The target is an ATP synthase F1 complex delta/epsilon subunit N-terminal domain-containing protein from a Candidatus Kaiserbacteria bacterium: MRCVISSPTNTDTYATLRSVILPTVRGTEQVLSGHAEYITRIDSGDVRLEAEDGTVEAVPVHNAICWVSAGEVRIIL

The starting binder is an antibody Fv: VH: EVQLVQSGAEVKKPGSSVKVSCKASGYGSDLALLHWVRQAPGQSLEWIGYIDSDEGEADYNQKFKNRATLTVDNPTNTAYMELSSLRSEDTAFYYCVNRNVVKYYWGQGTLVTVSS VL: DIQLTQSPSTLSASVGDRVTITCRASESINFYNAYRLTWFQQKPGKAPKLLMYAASKLQSGVPSRFSGSGSGTEFTLTISSLQPDDFATYYCQQYWNDKWSFGQGTKVEVK

Binder residues are marked HC (heavy chain) or LC (light chain) and numbered sequentially along each; unmarked residues belong to the target. The site consists of strands and adjoining loops. Initially, HC CDR-H2 offers acidic side chains to R2, CDR-H3 covers A51, D53, T55 and E57, and the LC loops reach N10 to T13, P60 and L77. All structures and binding outcomes here are computational predictions, and none has been measured.

## Step 1: HC 28 and 33, LC 32

The HC takes G to A at position 28 and L to N at 33, and the LC takes Y to W at 32. HC G28 grazes T16, HC L33 rests on T13, and LC Y32 lies against P60, H62 and L77. The variant is predicted to bind much more weakly. No reliable pose emerges, so the cause cannot be located.

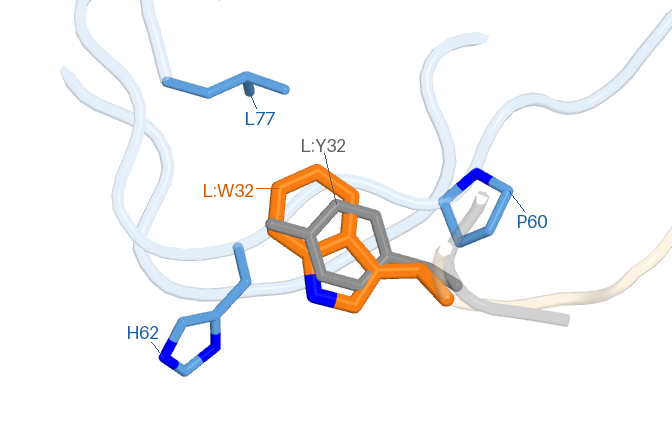
LC Y to W at position 32 beside P60, H62 and L77, with the old side chain gray, the new one orange and target residues blue. Dashes in these pictures mark polar contacts in a single prediction; the discussion ignores those that don't recur across predictions.

## Step 2: HC 100 and 103, LC 32

HC N100, close to A15, T16 and A51, goes to Y, and HC K103, salt-bridged to D53, goes to R. The LC takes Y to S at position 32, where the ring meets P60, H62 and L77. Tighter binding is predicted, and all three are kept. HC Y100 spreads over T16, A51 and D53, HC R103 leans on T55, and LC S32 just reaches P60. The added aromatic surface may help, though its share is not isolated.

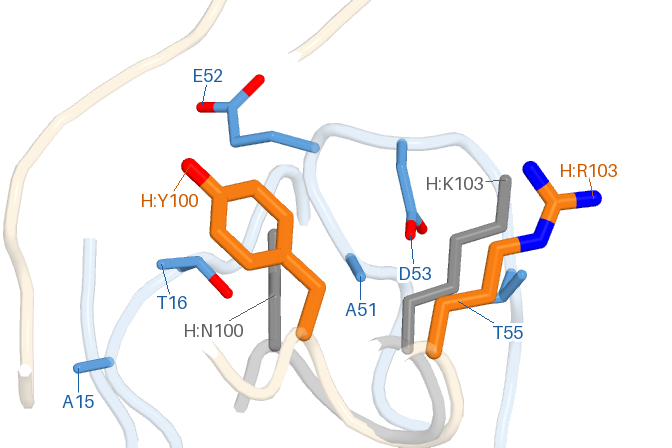
HC N to Y at position 100 and K to R at 103, with T16, A51, D53 and T55.

## Step 3: HC 32

The substitution is A to G at HC position 32, which lightly touches A15 and T16. This design is predicted to bind more tightly and becomes the best design so far. Glycine itself makes little contact, but HC G28 gains a backbone hydrogen bond to E52, and HC D30 bonds to the T16 backbone and replaces HC D54 in pairing with R2. Removing the methyl probably lets CDR-H1 settle differently.

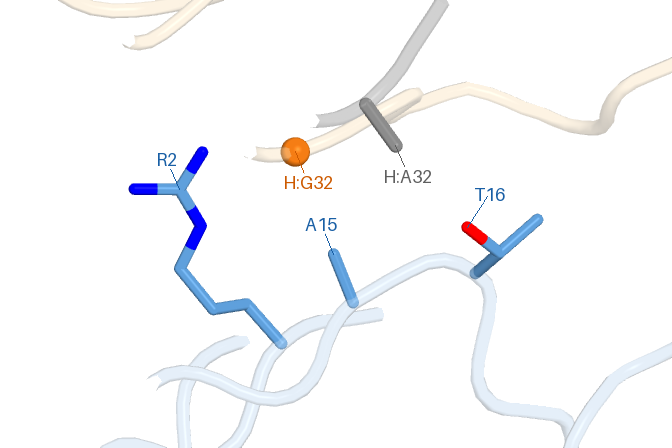
HC A to G at position 32, with R2, A15 and T16.

## Step 4: HC 29 and 103, LC 31

The HC takes S to R at position 29, near M1 and E52, and R to Y at 103, against T55. LC F31, covering I5, N10, D12 and L77, goes to L. Predicted binding is weaker. HC Y103 hydrogen-bonds to D53 and T55, but HC R29 finds no partner and LC L31 retains only L77. CDR-H1 also loses backbone bonds to E52 and T16; these losses together may outweigh the gains.

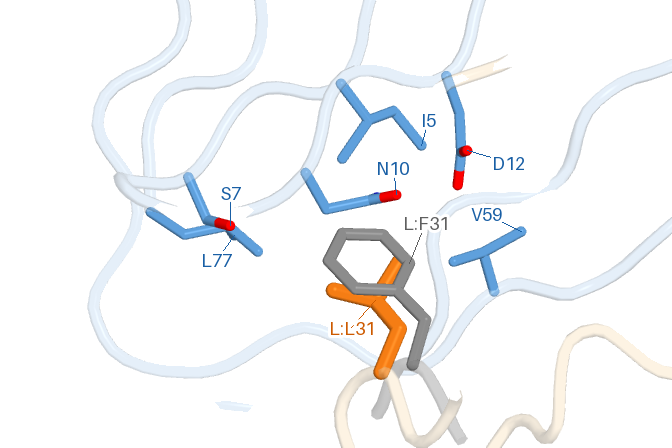
LC F to L at position 31, with I5, N10, D12 and L77.

## Step 5: HC 27 and 100, LC 32

HC Y27, brushing T16 and E52, goes to K, and HC Y100, on T16, A51 and D53, goes to H. LC S32, bonded to the P60 backbone, goes to G. The set is predicted to bind far more weakly. HC H100 holds only T16, LC G32 loses contact, and HC K27 approaches R18. Lost packing and repulsion between positive charges are both plausible causes.

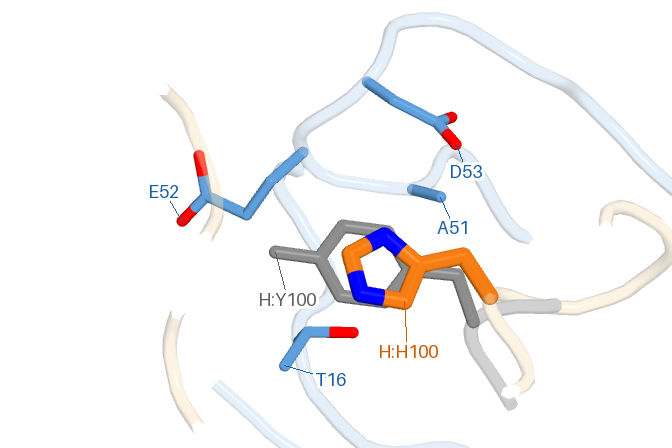
HC Y to H at position 100, with T16, A51 and D53.

## Step 6: HC 28 and 103

The HC substitutions are G to L at position 28, whose backbone bonds to E52, and R to L at 103, which lies on T55. Much weaker binding is predicted, with no dependable placement of the antibody. Leucine may suit these polar surroundings poorly, but either substitution could be responsible.

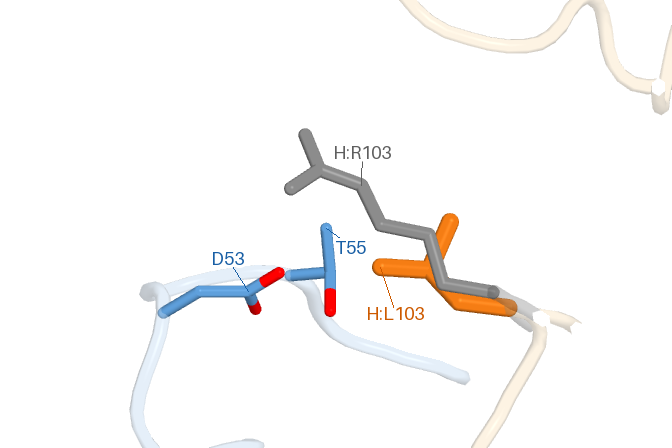
HC R to L at position 103, with D53 and T55.

## Step 7: HC 54

D to E at HC position 54 lengthens an acid that only skims R2. Predicted binding is essentially unchanged, and the aspartate stays. The glutamate reaches R2 no better, and a new salt bridge from HC R103 to D53 brings no evident benefit.

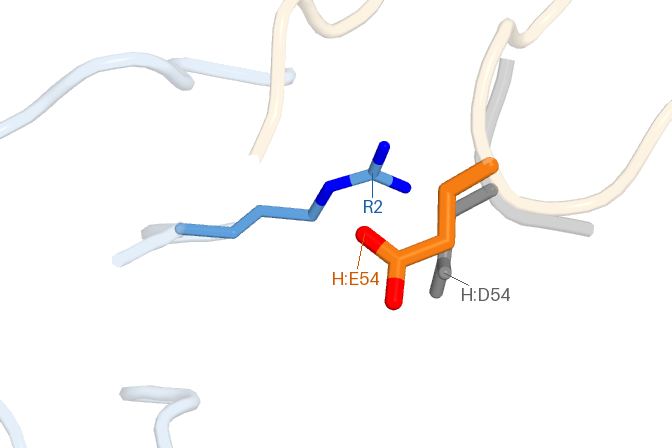
HC D to E at position 54, with R2.

## Step 8: HC 30, 31 and 52

The HC takes D to N at position 30, L to I at 31 and D to E at 52. Both aspartates pair with R2, HC D30 also bonds to T16, and HC L31 grazes A15 and T16. Although conservative, the combination is predicted to bind much more weakly, and its pose is unresolved. Altering both partners of R2 at once may be too disruptive.

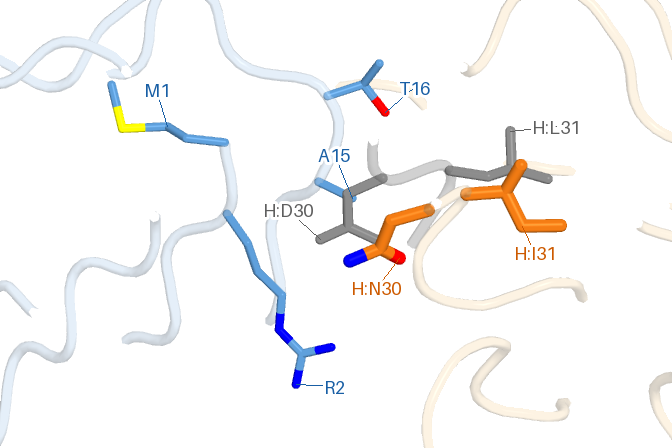
HC D to N at position 30 and L to I at 31, with R2, A15 and T16.

## Step 9: HC 101 and 105

HC V101, nestled against Y14, A51 and E57, goes to R, while HC Y105, hydrogen-bonded to D53, goes to E. The prediction is for far weaker binding, without a credible complex. Arginine may be too large for the valine's space, and glutamate could repel D53.

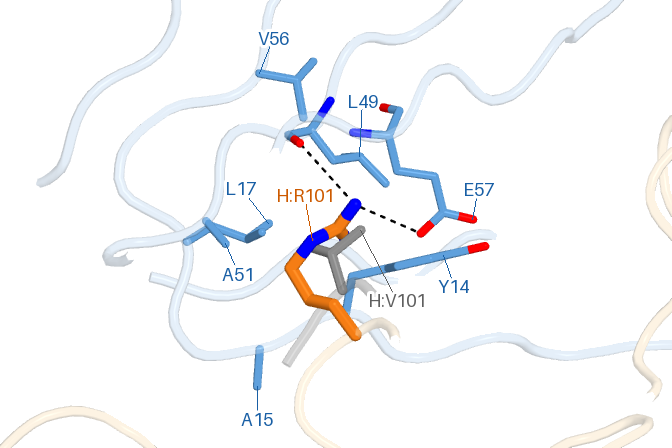
HC V to R at position 101, with Y14, A51 and E57.

## Step 10: HC 27, LC 31 and 36

Y to S at HC position 27, near T16 and E52, accompanies F to N at LC 31 and R to E at LC 36. LC F31 covers I5, N10, D12 and L77; LC R36 pairs with D12 and E57 and bonds to Y14. The variant is predicted to bind about as well and is not adopted. HC S27 and LC N31 make no lasting contact, and LC E36 sits near the like-charged D12. The contacts do not explain this tolerance.

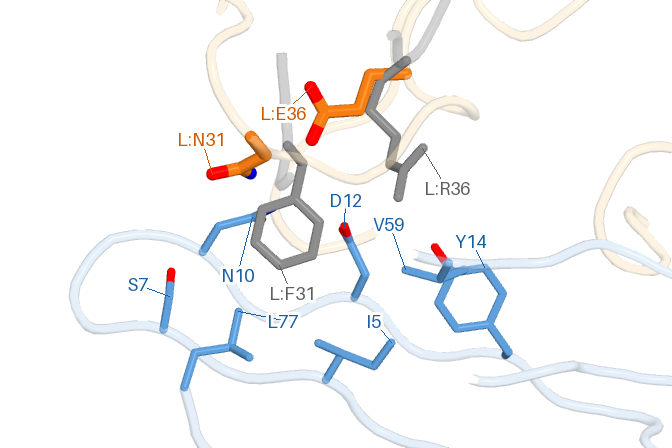
LC F to N at position 31 and R to E at 36, with I5, D12, Y14 and L77.

## Step 11: LC 33 and 98

The LC takes N to G at position 33, which has no stable contact, and D to N at 98, which bonds to T13 and lies against D12. The pair is predicted to bind more tightly and is carried forward. LC N98 preserves the T13 hydrogen bonds without placing a negative charge beside D12, a likely benefit. However, LC G33 now grazes P60 and HC V101 gains L49, so the credit may be shared.

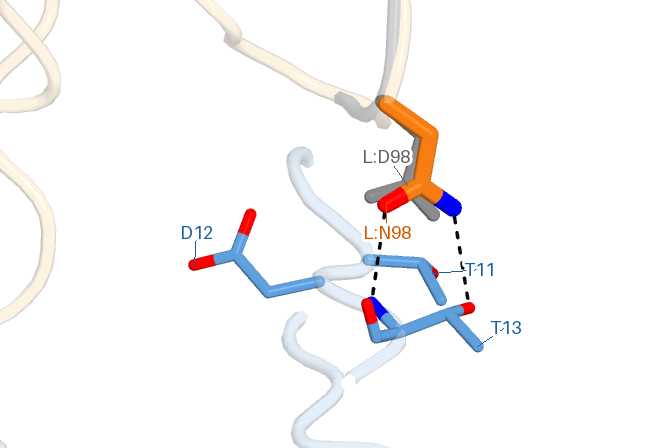
LC D to N at position 98, with D12 and T13.

## Step 12: HC 101

V to W at HC position 101 replaces a side chain seated among L49, A51 and E57. Predicted binding becomes much weaker, and no convincing pose remains. As with arginine earlier, the space probably cannot hold a large residue.

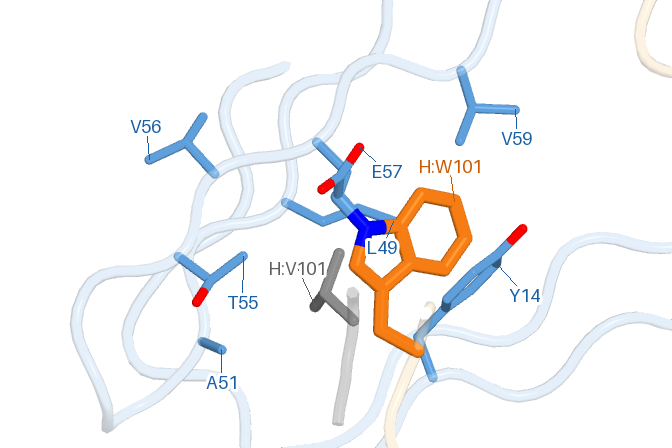
HC V to W at position 101, with L49, A51 and E57.

## Step 13: HC 28

G to S at HC position 28 adds a side chain where the backbone bonds to E52. No real change in binding is predicted, so glycine remains. Serine keeps that bond and adds its own to E52, perhaps gaining little because exposed polar groups bond equally well to water.

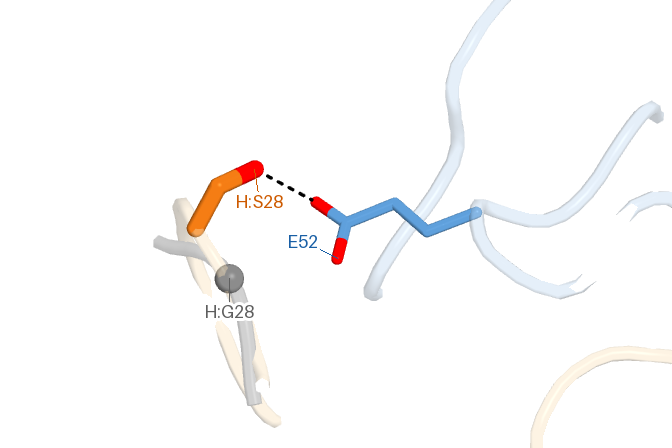
HC G to S at position 28, with E52.

## Step 14: HC 54, LC 34

HC D54, against R2, goes to E, and LC A34, on P60, goes to R. This variant is predicted to bind more weakly. HC E54 pairs with R2, and LC R34 reaches E57 and the A58 backbone, but LC R36 loses E57. Since the HC substitution was neutral earlier, the arginine is the likelier cause.

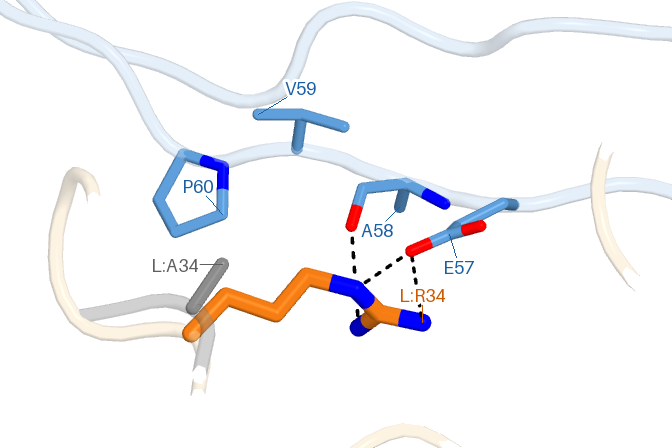
LC A to R at position 34, with E57, A58 and P60.

## Step 15: HC 28, LC 34 and 59

A to R at LC position 34, on P60, is combined with G to S at HC 28, beside E52, and Q to A at LC 59, which makes no regular contact. Weaker binding is again predicted. LC R34 pairs with E57, while HC R99 loses that partner and LC R36 loses Y14. The extra arginine may crowd an already occupied region.

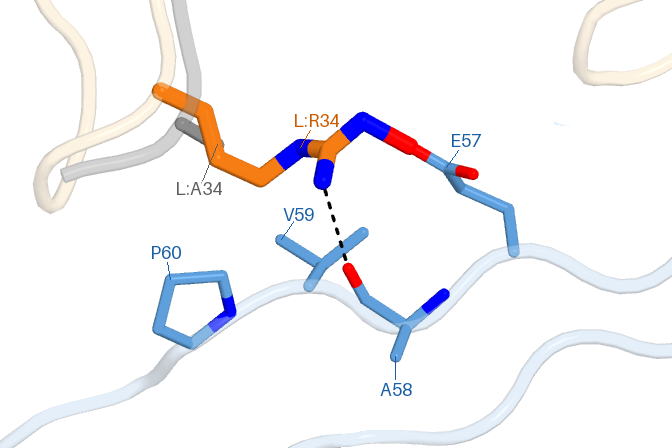
LC A to R at position 34, with E57, V59 and P60.

## Step 16: HC 30, LC 34

D to S at HC position 30, a partner of R2, joins A to R at LC 34, on P60. Relative to the best design so far, this is predicted to bind more weakly. HC S30 only brushes T16, and HC D54 pairs with R2. LC R34 again engages E57, while LC R36 loses Y14 and HC V101 loses L49, consistent with disturbed neighbours.

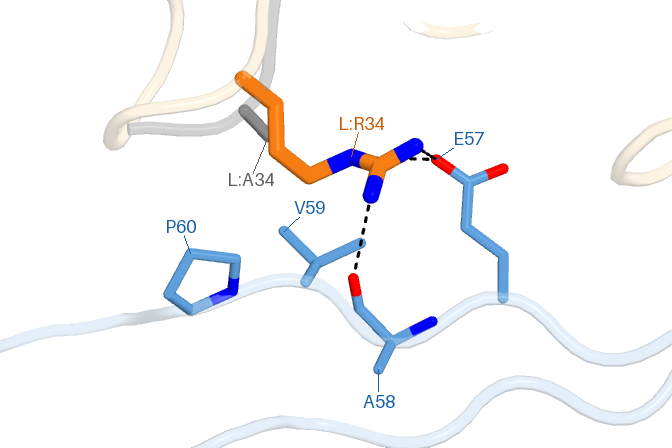
LC A to R at position 34, with E57, A58 and P60.

## Step 17: HC 30

D to S at HC position 30, the aspartate salt-bridged to R2, is now made alone. Predicted binding holds level, and the substitution is not kept. HC D54 picks up the salt bridge, apparently compensating. This points to LC R34 as the liability in the preceding step.

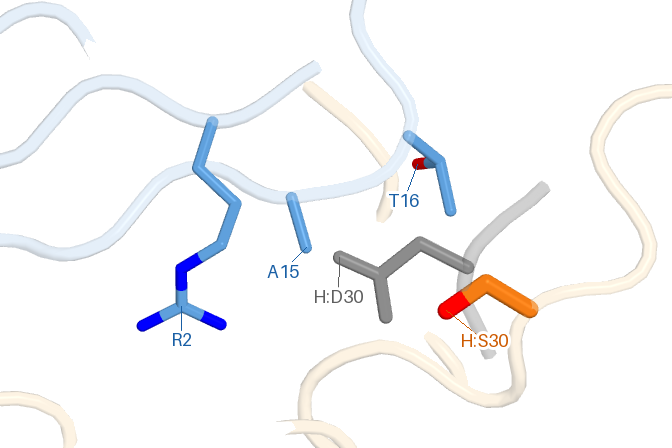
HC D to S at position 30, with R2 and T16.

## What the predictions favor

The best design overall comes from step 11: VH: EVQLVQSGAEVKKPGSSVKVSCKASGYGSDLGLLHWVRQAPGQSLEWIGYIDSDEGEADYNQKFKNRATLTVDNPTNTAYMELSSLRSEDTAFYYCVNRYVVRYYWGQGTLVTVSS VL: DIQLTQSPSTLSASVGDRVTITCRASESINFSGAYRLTWFQQKPGKAPKLLMYAASKLQSGVPSRFSGSGSGTEFTLTISSLQPDDFATYYCQQYWNNKWSFGQGTKVEVK

It carries HC G32, Y100 and R103 with LC S32, G33 and N98. Its modelled interface is confident, and it is predicted to bind much more tightly than the start.

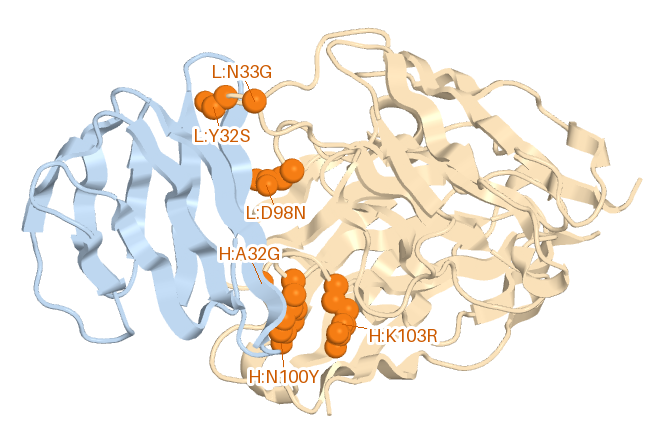
The final complex, with the target pale blue, the binder pale orange and side chains that differ from the start as orange spheres.

The predictions favor a compact hydrophobic residue at HC 101 against L49, A51 and E57, and glycine at HC 32. They also support, though only through combined substitutions, tyrosine at HC 100 across T16, A51 and D53, and a neutral hydrogen-bonding residue at LC 98 beside D12 and T13. R2 is met by HC D52 and a second acid, apparently from either HC 30 or 54. LC W96 and N97 hold T9 to T11, and HC R99 and Y105 meet E57 and D53. LC F31 and R36 make extensive contacts yet appear replaceable.

The changes to avoid are bulk at HC 101 and, probably, arginine in place of the small LC A34. Additional salt bridges or hydrogen bonds do not by themselves ensure tighter predicted binding.